Scientist: The target is a bacterial nuclease: MTLKNTYIYNAFVHKVVDGDTFDVTIDLGFSVTSFQRIRLYGIDAYETSLRRGTTPEEKEKGLAAKHLLQERLEGKNVVLETIQDKQGKYGRYLANVYIDGESVADILTKHAFVKQ

The starting minibinder is: GIDPKVFEAVKEKAKEAQRKMREGGAKVKIIVLPYDPEDPDEDPTIIIVPLTKGPLKAPEDFDLLRDLQDFVVENGYKVLILIIDLSNQ

The two are predicted to dock like this:
């Protein structure tokens, strides 16, 4: 199976924003890096901030996902595979993310920190 | 169109970020460029280019870039940040 986008990059994770979003520098080669905000593809994360309709339980799960990502990703190198290799409406790139060969989406799903 | 008041505010914020990065030891100059497309269906982008000698390493420097990114997006524009390390030139 061939993905729609085959853009694959080495990146460094600076800060996890919430349970599916984090800031990275992406190595483009030729002494150029891009600072970008990444949205993790393939999951539907619980909210980590107060929004209309968010229950305390949902917020707790969102915060747990965020904390797991902070532990696993912050200060680490990851591999990004962008889905369309373009910025979405909220200034974020949608990507599959791998750390040490392991899918980050799978890690979150295994821990039941994402919506079913 | 890019609102000139917003663009000037981004440039001021970039100058302050540059000053703070330099105080932390970074060798950096931040260039800010407008991209205002002629196609009305294409969204404008503000392009931020930190030109460095050596890599940015301090976590505080990336917090400042994030603040710039958030400011641009909050004002309704796309943002592109490209860090160019000129140490090999």
């Amino acid at each position: 199976m061939t993905l729609k986008n085959t853009y694959i990059y080495n990146a460094f994770v600076h800060k996890v924003v919430d349970g599916d979003t984090f800031d990275v520098t992406i190595d483009l080669g030729f002494s150029v890096t891009s600072f970008q905000r990444i949205r993790l593809y393939g999951i539907d994360a619980y909210e980590t901030s107060l929004r209309r309709g968010t229950t305390p339980e949902e917020k707790e799960k969102g915060l747990a996902a965020k904390h797991l990502l902070q532990e696993r990703l912050e200060g680490k190198n990851v591999v990004l595979e962008t889905i369309q290799d373009k910025q979405g409406k909220y200034g974020r790139y949608l990507a599959n993310v791998y750390i040490d060969g392991e899918s980050v989406a799978d890690i979150l799903t295994k821990h039941a920190f994402v919506k079913q | 169109g890019i609102d000139p008041k917003v663009f000037e505010a981004v440039k001021e914020k970039a100058k302050e970020a540059q000053r703070k990065m330099r105080e932390g030891g970074a060798k950096v100059k931040i260039i800010v460029l407008p991209y205002d497309p002629e196609d009305p269906d294409e969204d404008p982008t503000i392009i931020i280019v930190p030109l460095t000698k050596g890599p940015l390493k301090a976590p505080e420097d990336f917090d400042l870039l994030r603040d710039l990114q958030d400011f641009v997006v909050e004002n309704g524009y796309k943002v592109l940040i490209l860090i160019i390390d000129l140490s090999n030139q």

Colleague: All structures and binding effects here, however plausible, are computed rather than measured.

Scientist: How do the binder swaps D63E/L65I/V79A/I83L affect the favourability of binding?

Colleague: It is predicted to fall sharply. In helix 2, residue 63 still grazes target K15, and 65 still rests against target F35. In strand 3, residues 79 and 83 keep their backbone hydrogen bonds to target Q87 and T33. These contacts don't explain the loss.

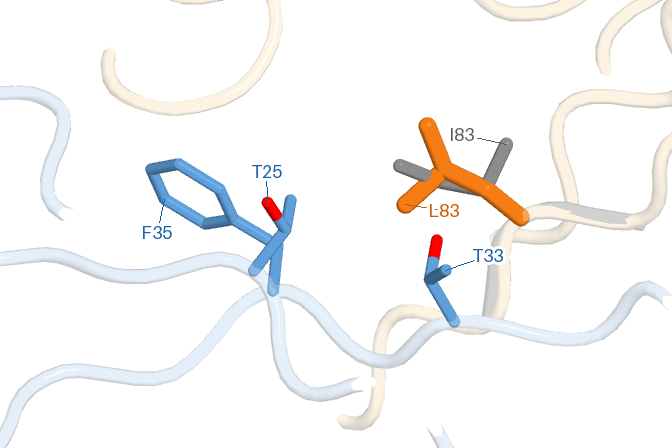
Binder I83L, with the old side chain gray and the new orange, beside target T25, T33 and F35 in blue. Here and below, any dashes link polar atoms that lie close in one sampled model; only those that persist from model to model count as bonds in the text.

Scientist: What happens to binding with Q18E/Q69R/D70E/V79I?

Colleague: Predicted binding improves, making this the incumbent. Binder 69 leaves target F35 to lie against R37, despite their like charges, and hydrogen-bonds to the target's Y90 backbone. E70 preserves the salt bridge to R37, while E18 and I79 make no lasting target contact. Arginine's reach may help, though no swap is isolated.

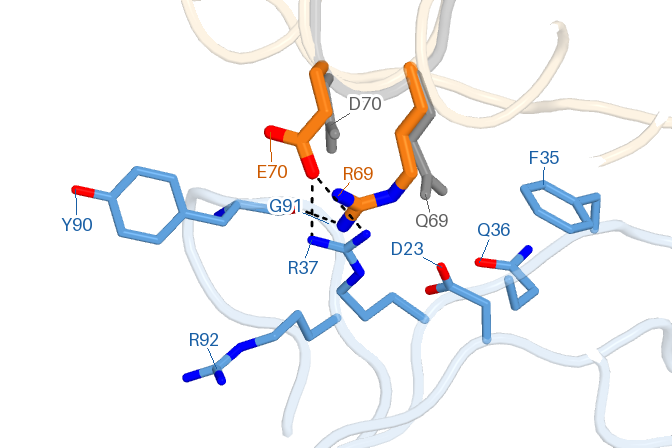
Binder Q69R/D70E with target F35, R37 and Y90.

Scientist: Does L65Y/R69V/E70Y/I83Q bind worse than the incumbent?

Colleague: Yes, far worse in the prediction. Y70 replaces the salt bridge to target R37 with a hydrogen bond and packing, and V69 gives up target Y90 for F35. Y65 and Q83 retain the old contacts, but neighbouring binder residues lose packing, suggesting a poorer overall fit.

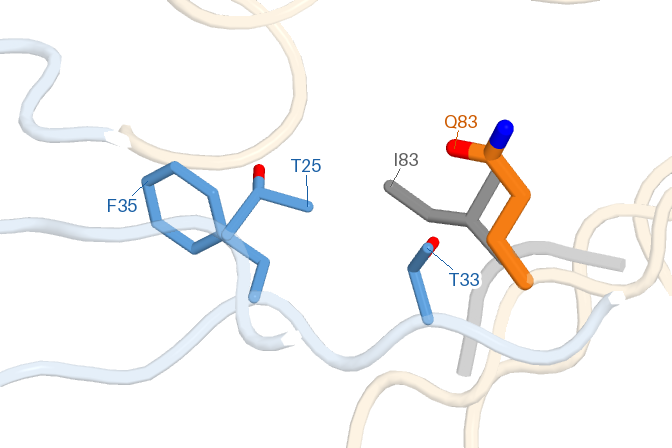
Binder I83Q with target T25, T33 and F35.

Scientist: Is complex formation favoured or disfavoured by F62W/L65N?

Colleague: Strongly disfavoured, with no reliable binding arrangement predicted. In the incumbent, F62 covers target H14, T25 and F35, and L65 also meets F35. Tryptophan may crowd this patch, while polar asparagine may be a poor partner for an aromatic ring.

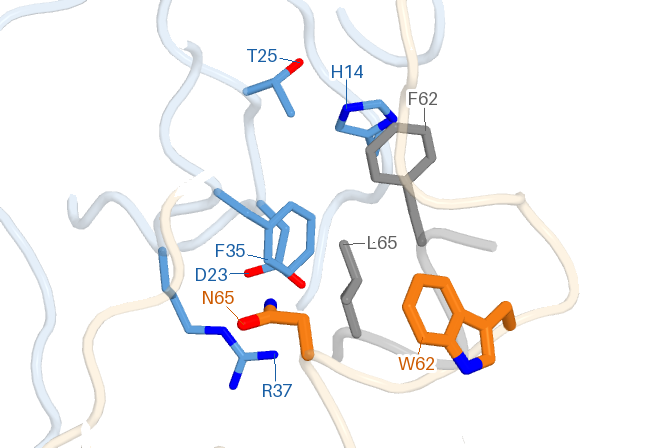
Binder F62W/L65N laid onto the earlier design's pose, with target H14, T25 and F35.

Scientist: Does R66I/L82S/I83Y/D85S enhance affinity?

Colleague: No, expected affinity is greatly diminished, and the binder's placement becomes uncertain. Isoleucine cannot reproduce the incumbent's salt bridge from R66 to target D23, and serine offers less surface than L82 laid against target S34. Either could contribute.

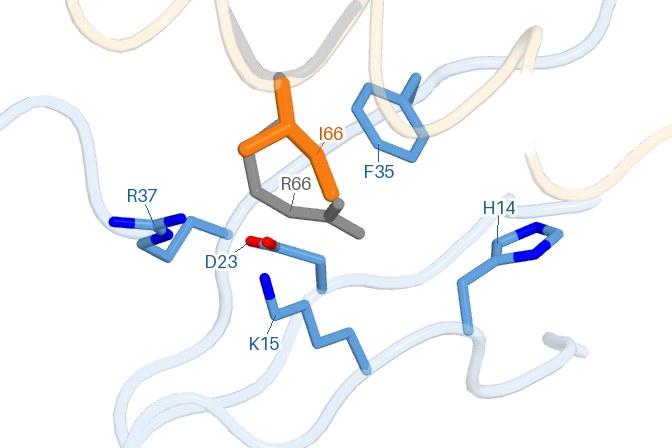
Binder R66I with target K15, D23 and F35.

Scientist: How does E70Y/L82F affect the favourability of binding?

Colleague: It drops steeply in the prediction. F82 reaches beyond target S34 to L28 and V32, but Y70 trades the salt bridge with target R37 for a hydrogen bond and packing, and binder R66 leaves target F35. The added hydrophobic contact apparently cannot compensate.

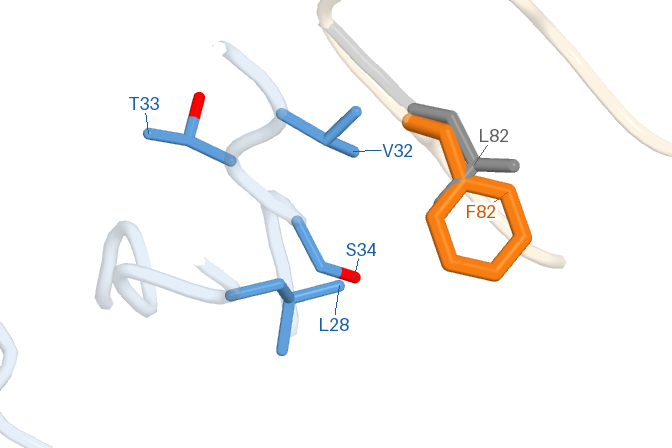
Binder L82F with target L28, V32 and S34.

Scientist: What happens to binding with V73G/D85S?

Colleague: It is expected to weaken greatly. Glycine removes the side chain that rested on target Y90 and may loosen helix 2; binder R69 also loses its hydrogen bond to Y90. S85 maintains backbone pairing with target S31, making the helix change the likelier cause.

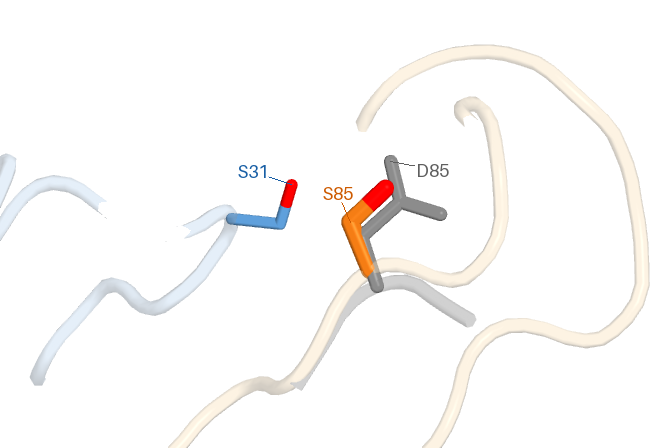
Binder D85S with target S31.

Scientist: Is E70L/L80A worse at binding than the incumbent?

Colleague: Yes, it is predicted to be much worse. Uncharged L70 loses the salt bridge to target R37, and A80 loses glancing contacts with target S34 and Q36. The charge pair plausibly matters more, but the swaps come together.

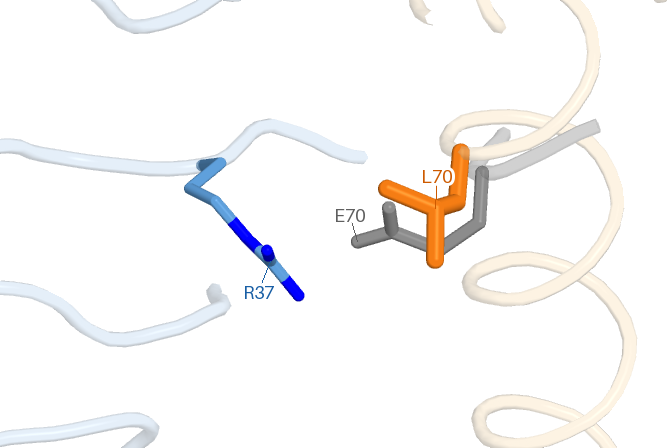
Binder E70L with target R37.

Scientist: Does F62Q/R69Y/L80H/D85H favour or disfavour complex formation?

Colleague: The predicted complex is disfavoured. Y69 lies against target F35 and R37 and hydrogen-bonds to G91's backbone, H85 adds a hydrogen bond to target T33, and H80 stays peripheral. However, Q62 touches only target H14, and binder R66 loses its salt bridge, perhaps outweighing those gains.

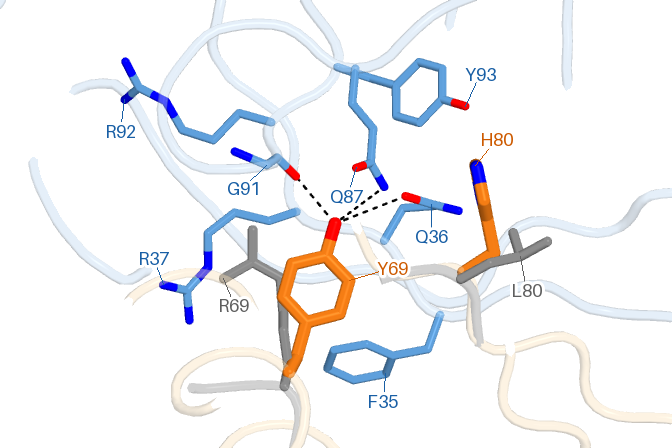
Binder R69Y/L80H with target F35, Q36, R37 and G91.

Scientist: Does I83V/I84L show enhanced affinity?

Colleague: No, modelled affinity is diminished. V83 preserves backbone pairing with target T33, and L84 settles against target V32. Yet binder F62 loses target T25 and R66 loses target D23, suggesting that conservative strand swaps can disturb the helix's fit.

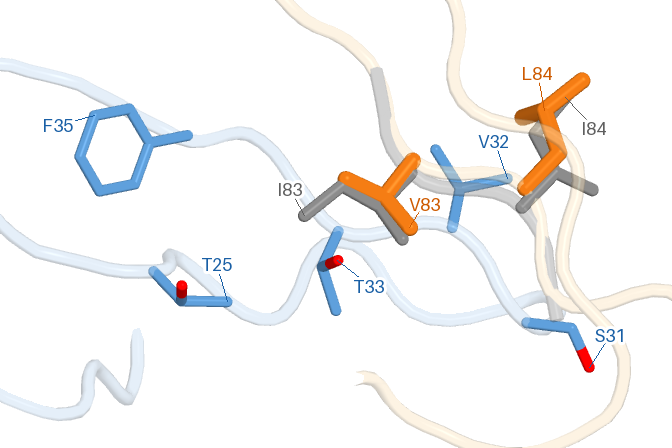
Binder I83V/I84L with target T25, V32 and T33.

Scientist: How is the favourability of binding affected by R69Q/E70S/L82M/I83F?

Colleague: It is computed to fall a long way, with no dependable bound structure. Serine cannot supply E70's charge to target R37, and the incumbent's contacts with target Y90, S34 and T33 also involve swapped residues. The cause remains unresolved.

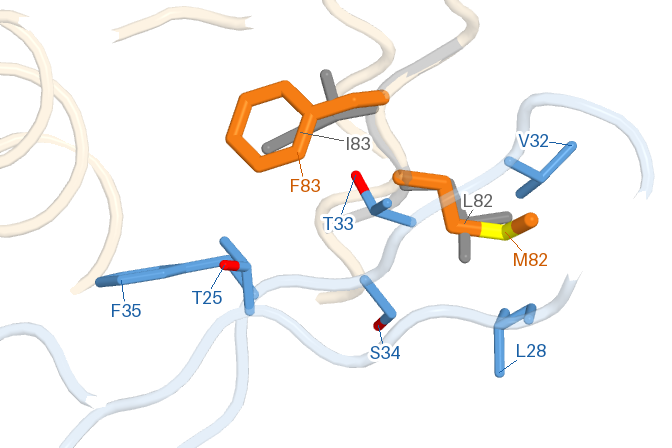
Binder L82M/I83F with target V32, T33 and S34.

Scientist: What happens to binding with F62Y/L82T?

Colleague: Predicted binding goes down. Y62 retains target H14, T25 and F35, but smaller T82 no longer rests on target S34. Binder I81 loses its hydrogen bond to S34 and R66 its salt bridge, so looser strand contacts may be only part of the cost.

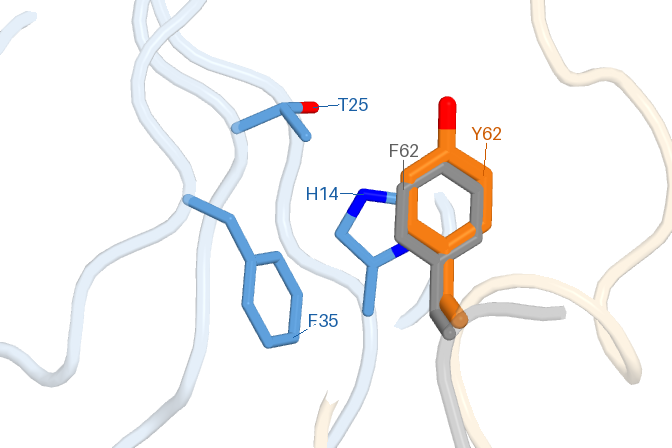
Binder F62Y with target H14, T25 and F35.

Scientist: Does F62L/V73A/L80F/L82P bind worse than the incumbent?

Colleague: Yes, by a large predicted margin. L62 keeps its partners and adds target F12, and F80 remains marginal, but A73 loses target Y90. P82, lacking a backbone NH, may distort strand 3, where neighbouring I81 loses its hydrogen bond to target S34.

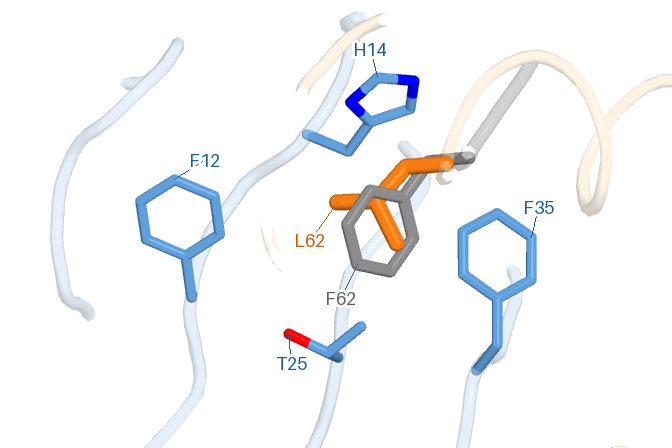
Binder F62L with target F12, H14, T25 and F35.

Scientist: Is complex formation favoured or disfavoured by L65Q/L82I/D85F/N88G?

Colleague: Heavily disfavoured in the prediction, which cannot place the binder reliably. Q65 puts a polar group where leucine met target F35, a plausible penalty. The other swaps alter residues near target S34 and S31, so blame cannot be assigned.

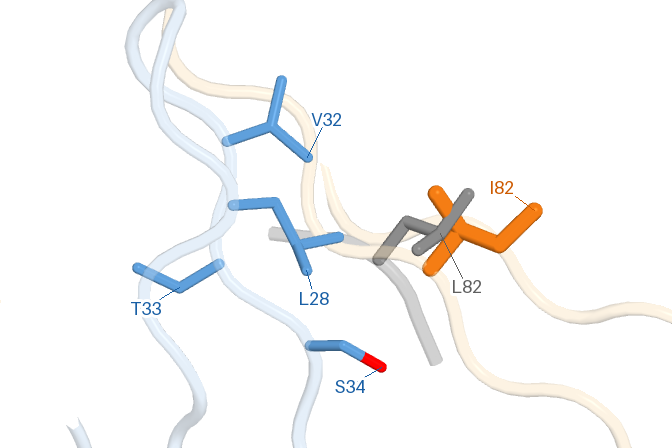
Binder L82I laid onto the earlier design's pose, with target L28, V32 and S34.

Scientist: Does F62Y/R66A/R69L/D85G enhance affinity?

Colleague: No, computed affinity declines. Y62 and G85 preserve their contacts, and L69 lies against target F35 and R37. But A66 loses target K15 and D23, and the hydrogen bond from 69 to target Y90 disappears. The new packing seems insufficient to compensate.

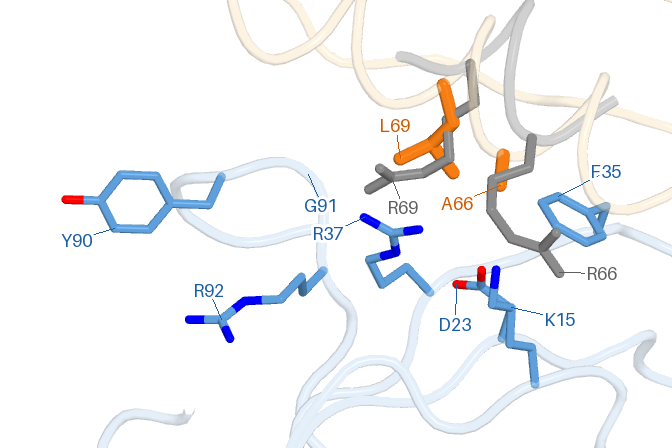
Binder R66A/R69L with target K15, D23, F35 and R37.

Scientist: How does L65I/R69E affect the favourability of binding?

Colleague: The prediction is a large decrease. E69 loses target R37 and Y90 and brings negative charge near target D23, suggesting repulsion. I65 still meets target F35, but its branching suits helices less well and could also cost something.

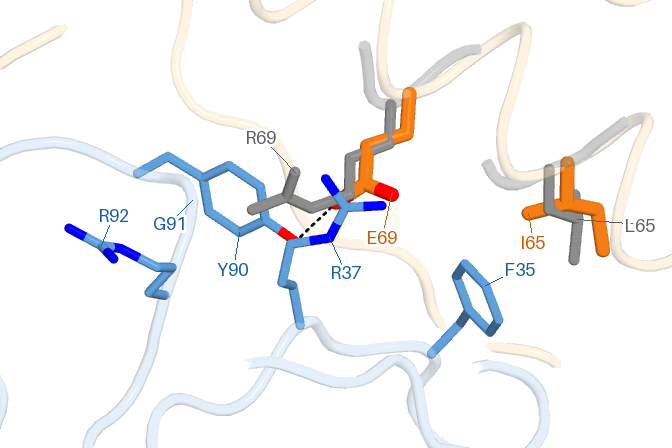
Binder L65I/R69E with target F35, R37 and Y90.

Scientist: What happens to binding with P50A/R69F?

Colleague: It is predicted to strengthen, and this variant becomes the incumbent. F69 gives up the hydrogen bond to target Y90 but nestles against target F35, R37 and G91. A neutral ring plausibly fills this site without arginine's repulsion from R37. Binder 50, in strand 2, makes no lasting target contact either way, though an indirect contribution is possible.

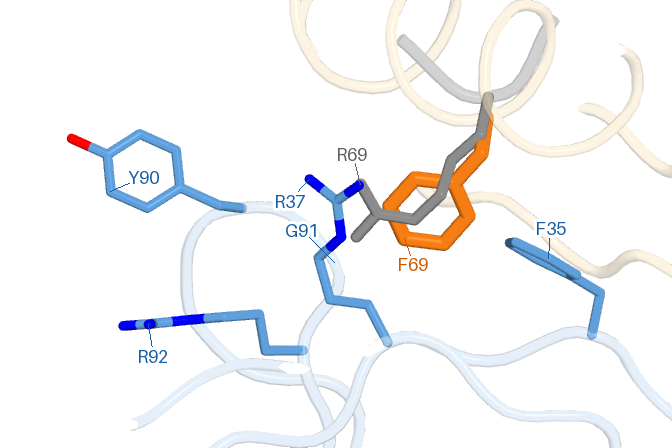
Binder R69F with target F35, R37 and G91.

Scientist: Is R66I/I81Y/L82A/D85Q worse at binding than this incumbent?

Colleague: Yes, predicted binding is far worse, with no trustworthy bound arrangement. The incumbent's I81 hydrogen-bonds through its backbone to target S34 and F35 and presses against F35, so tyrosine might crowd the strand pairing. Replacing R66 may also cost its packing against target K15.

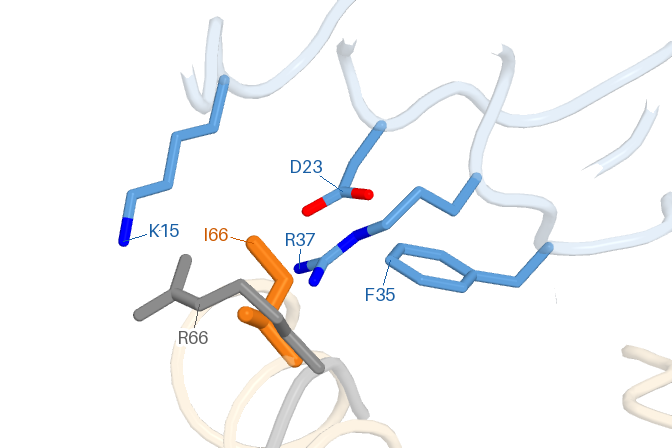
Binder R66I with target K15, F35 and R37.

Scientist: Which design comes out best?

Colleague: The one carrying Q18E/P50A/Q69F/D70E/V79I, predicted to bind far better than the start, with a confidently modelled interface: GIDPKVFEAVKEKAKEAERKMREGGAKVKIIVLPYDPEDPDEDPTIIIVALTKGPLKAPEDFDLLRDLFEFVVENGYKILILIIDLSNQ

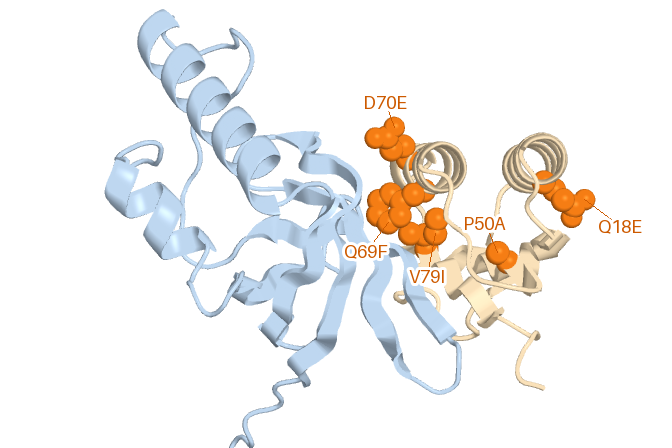
The final complex, with the target pale blue, the binder pale orange and side chains differing from the start as orange spheres.

Scientist: What does this target want from a binder?

Colleague: The predictions favour a strand pairing through binder 81, 83 and 85 with the backbones of target F35, T33 and S31, beside a helix that packs around F35. On that helix, they favour F62 against target H14 and T25, leucine at 65, long R66 against target K15, and phenylalanine at 69 between target F35, R37 and G91. They also favour an acid at 70 for target R37 and valine at 73 for target Y90.

They argue against negative charge at binder 69, neutralising 70, polar residues at 65, shrinking 73 and proline in strand 3. Every variant replacing L82 or I83 also fares worse, even when it gains contacts. Since the swaps always come in groups, each single-position preference remains an inference.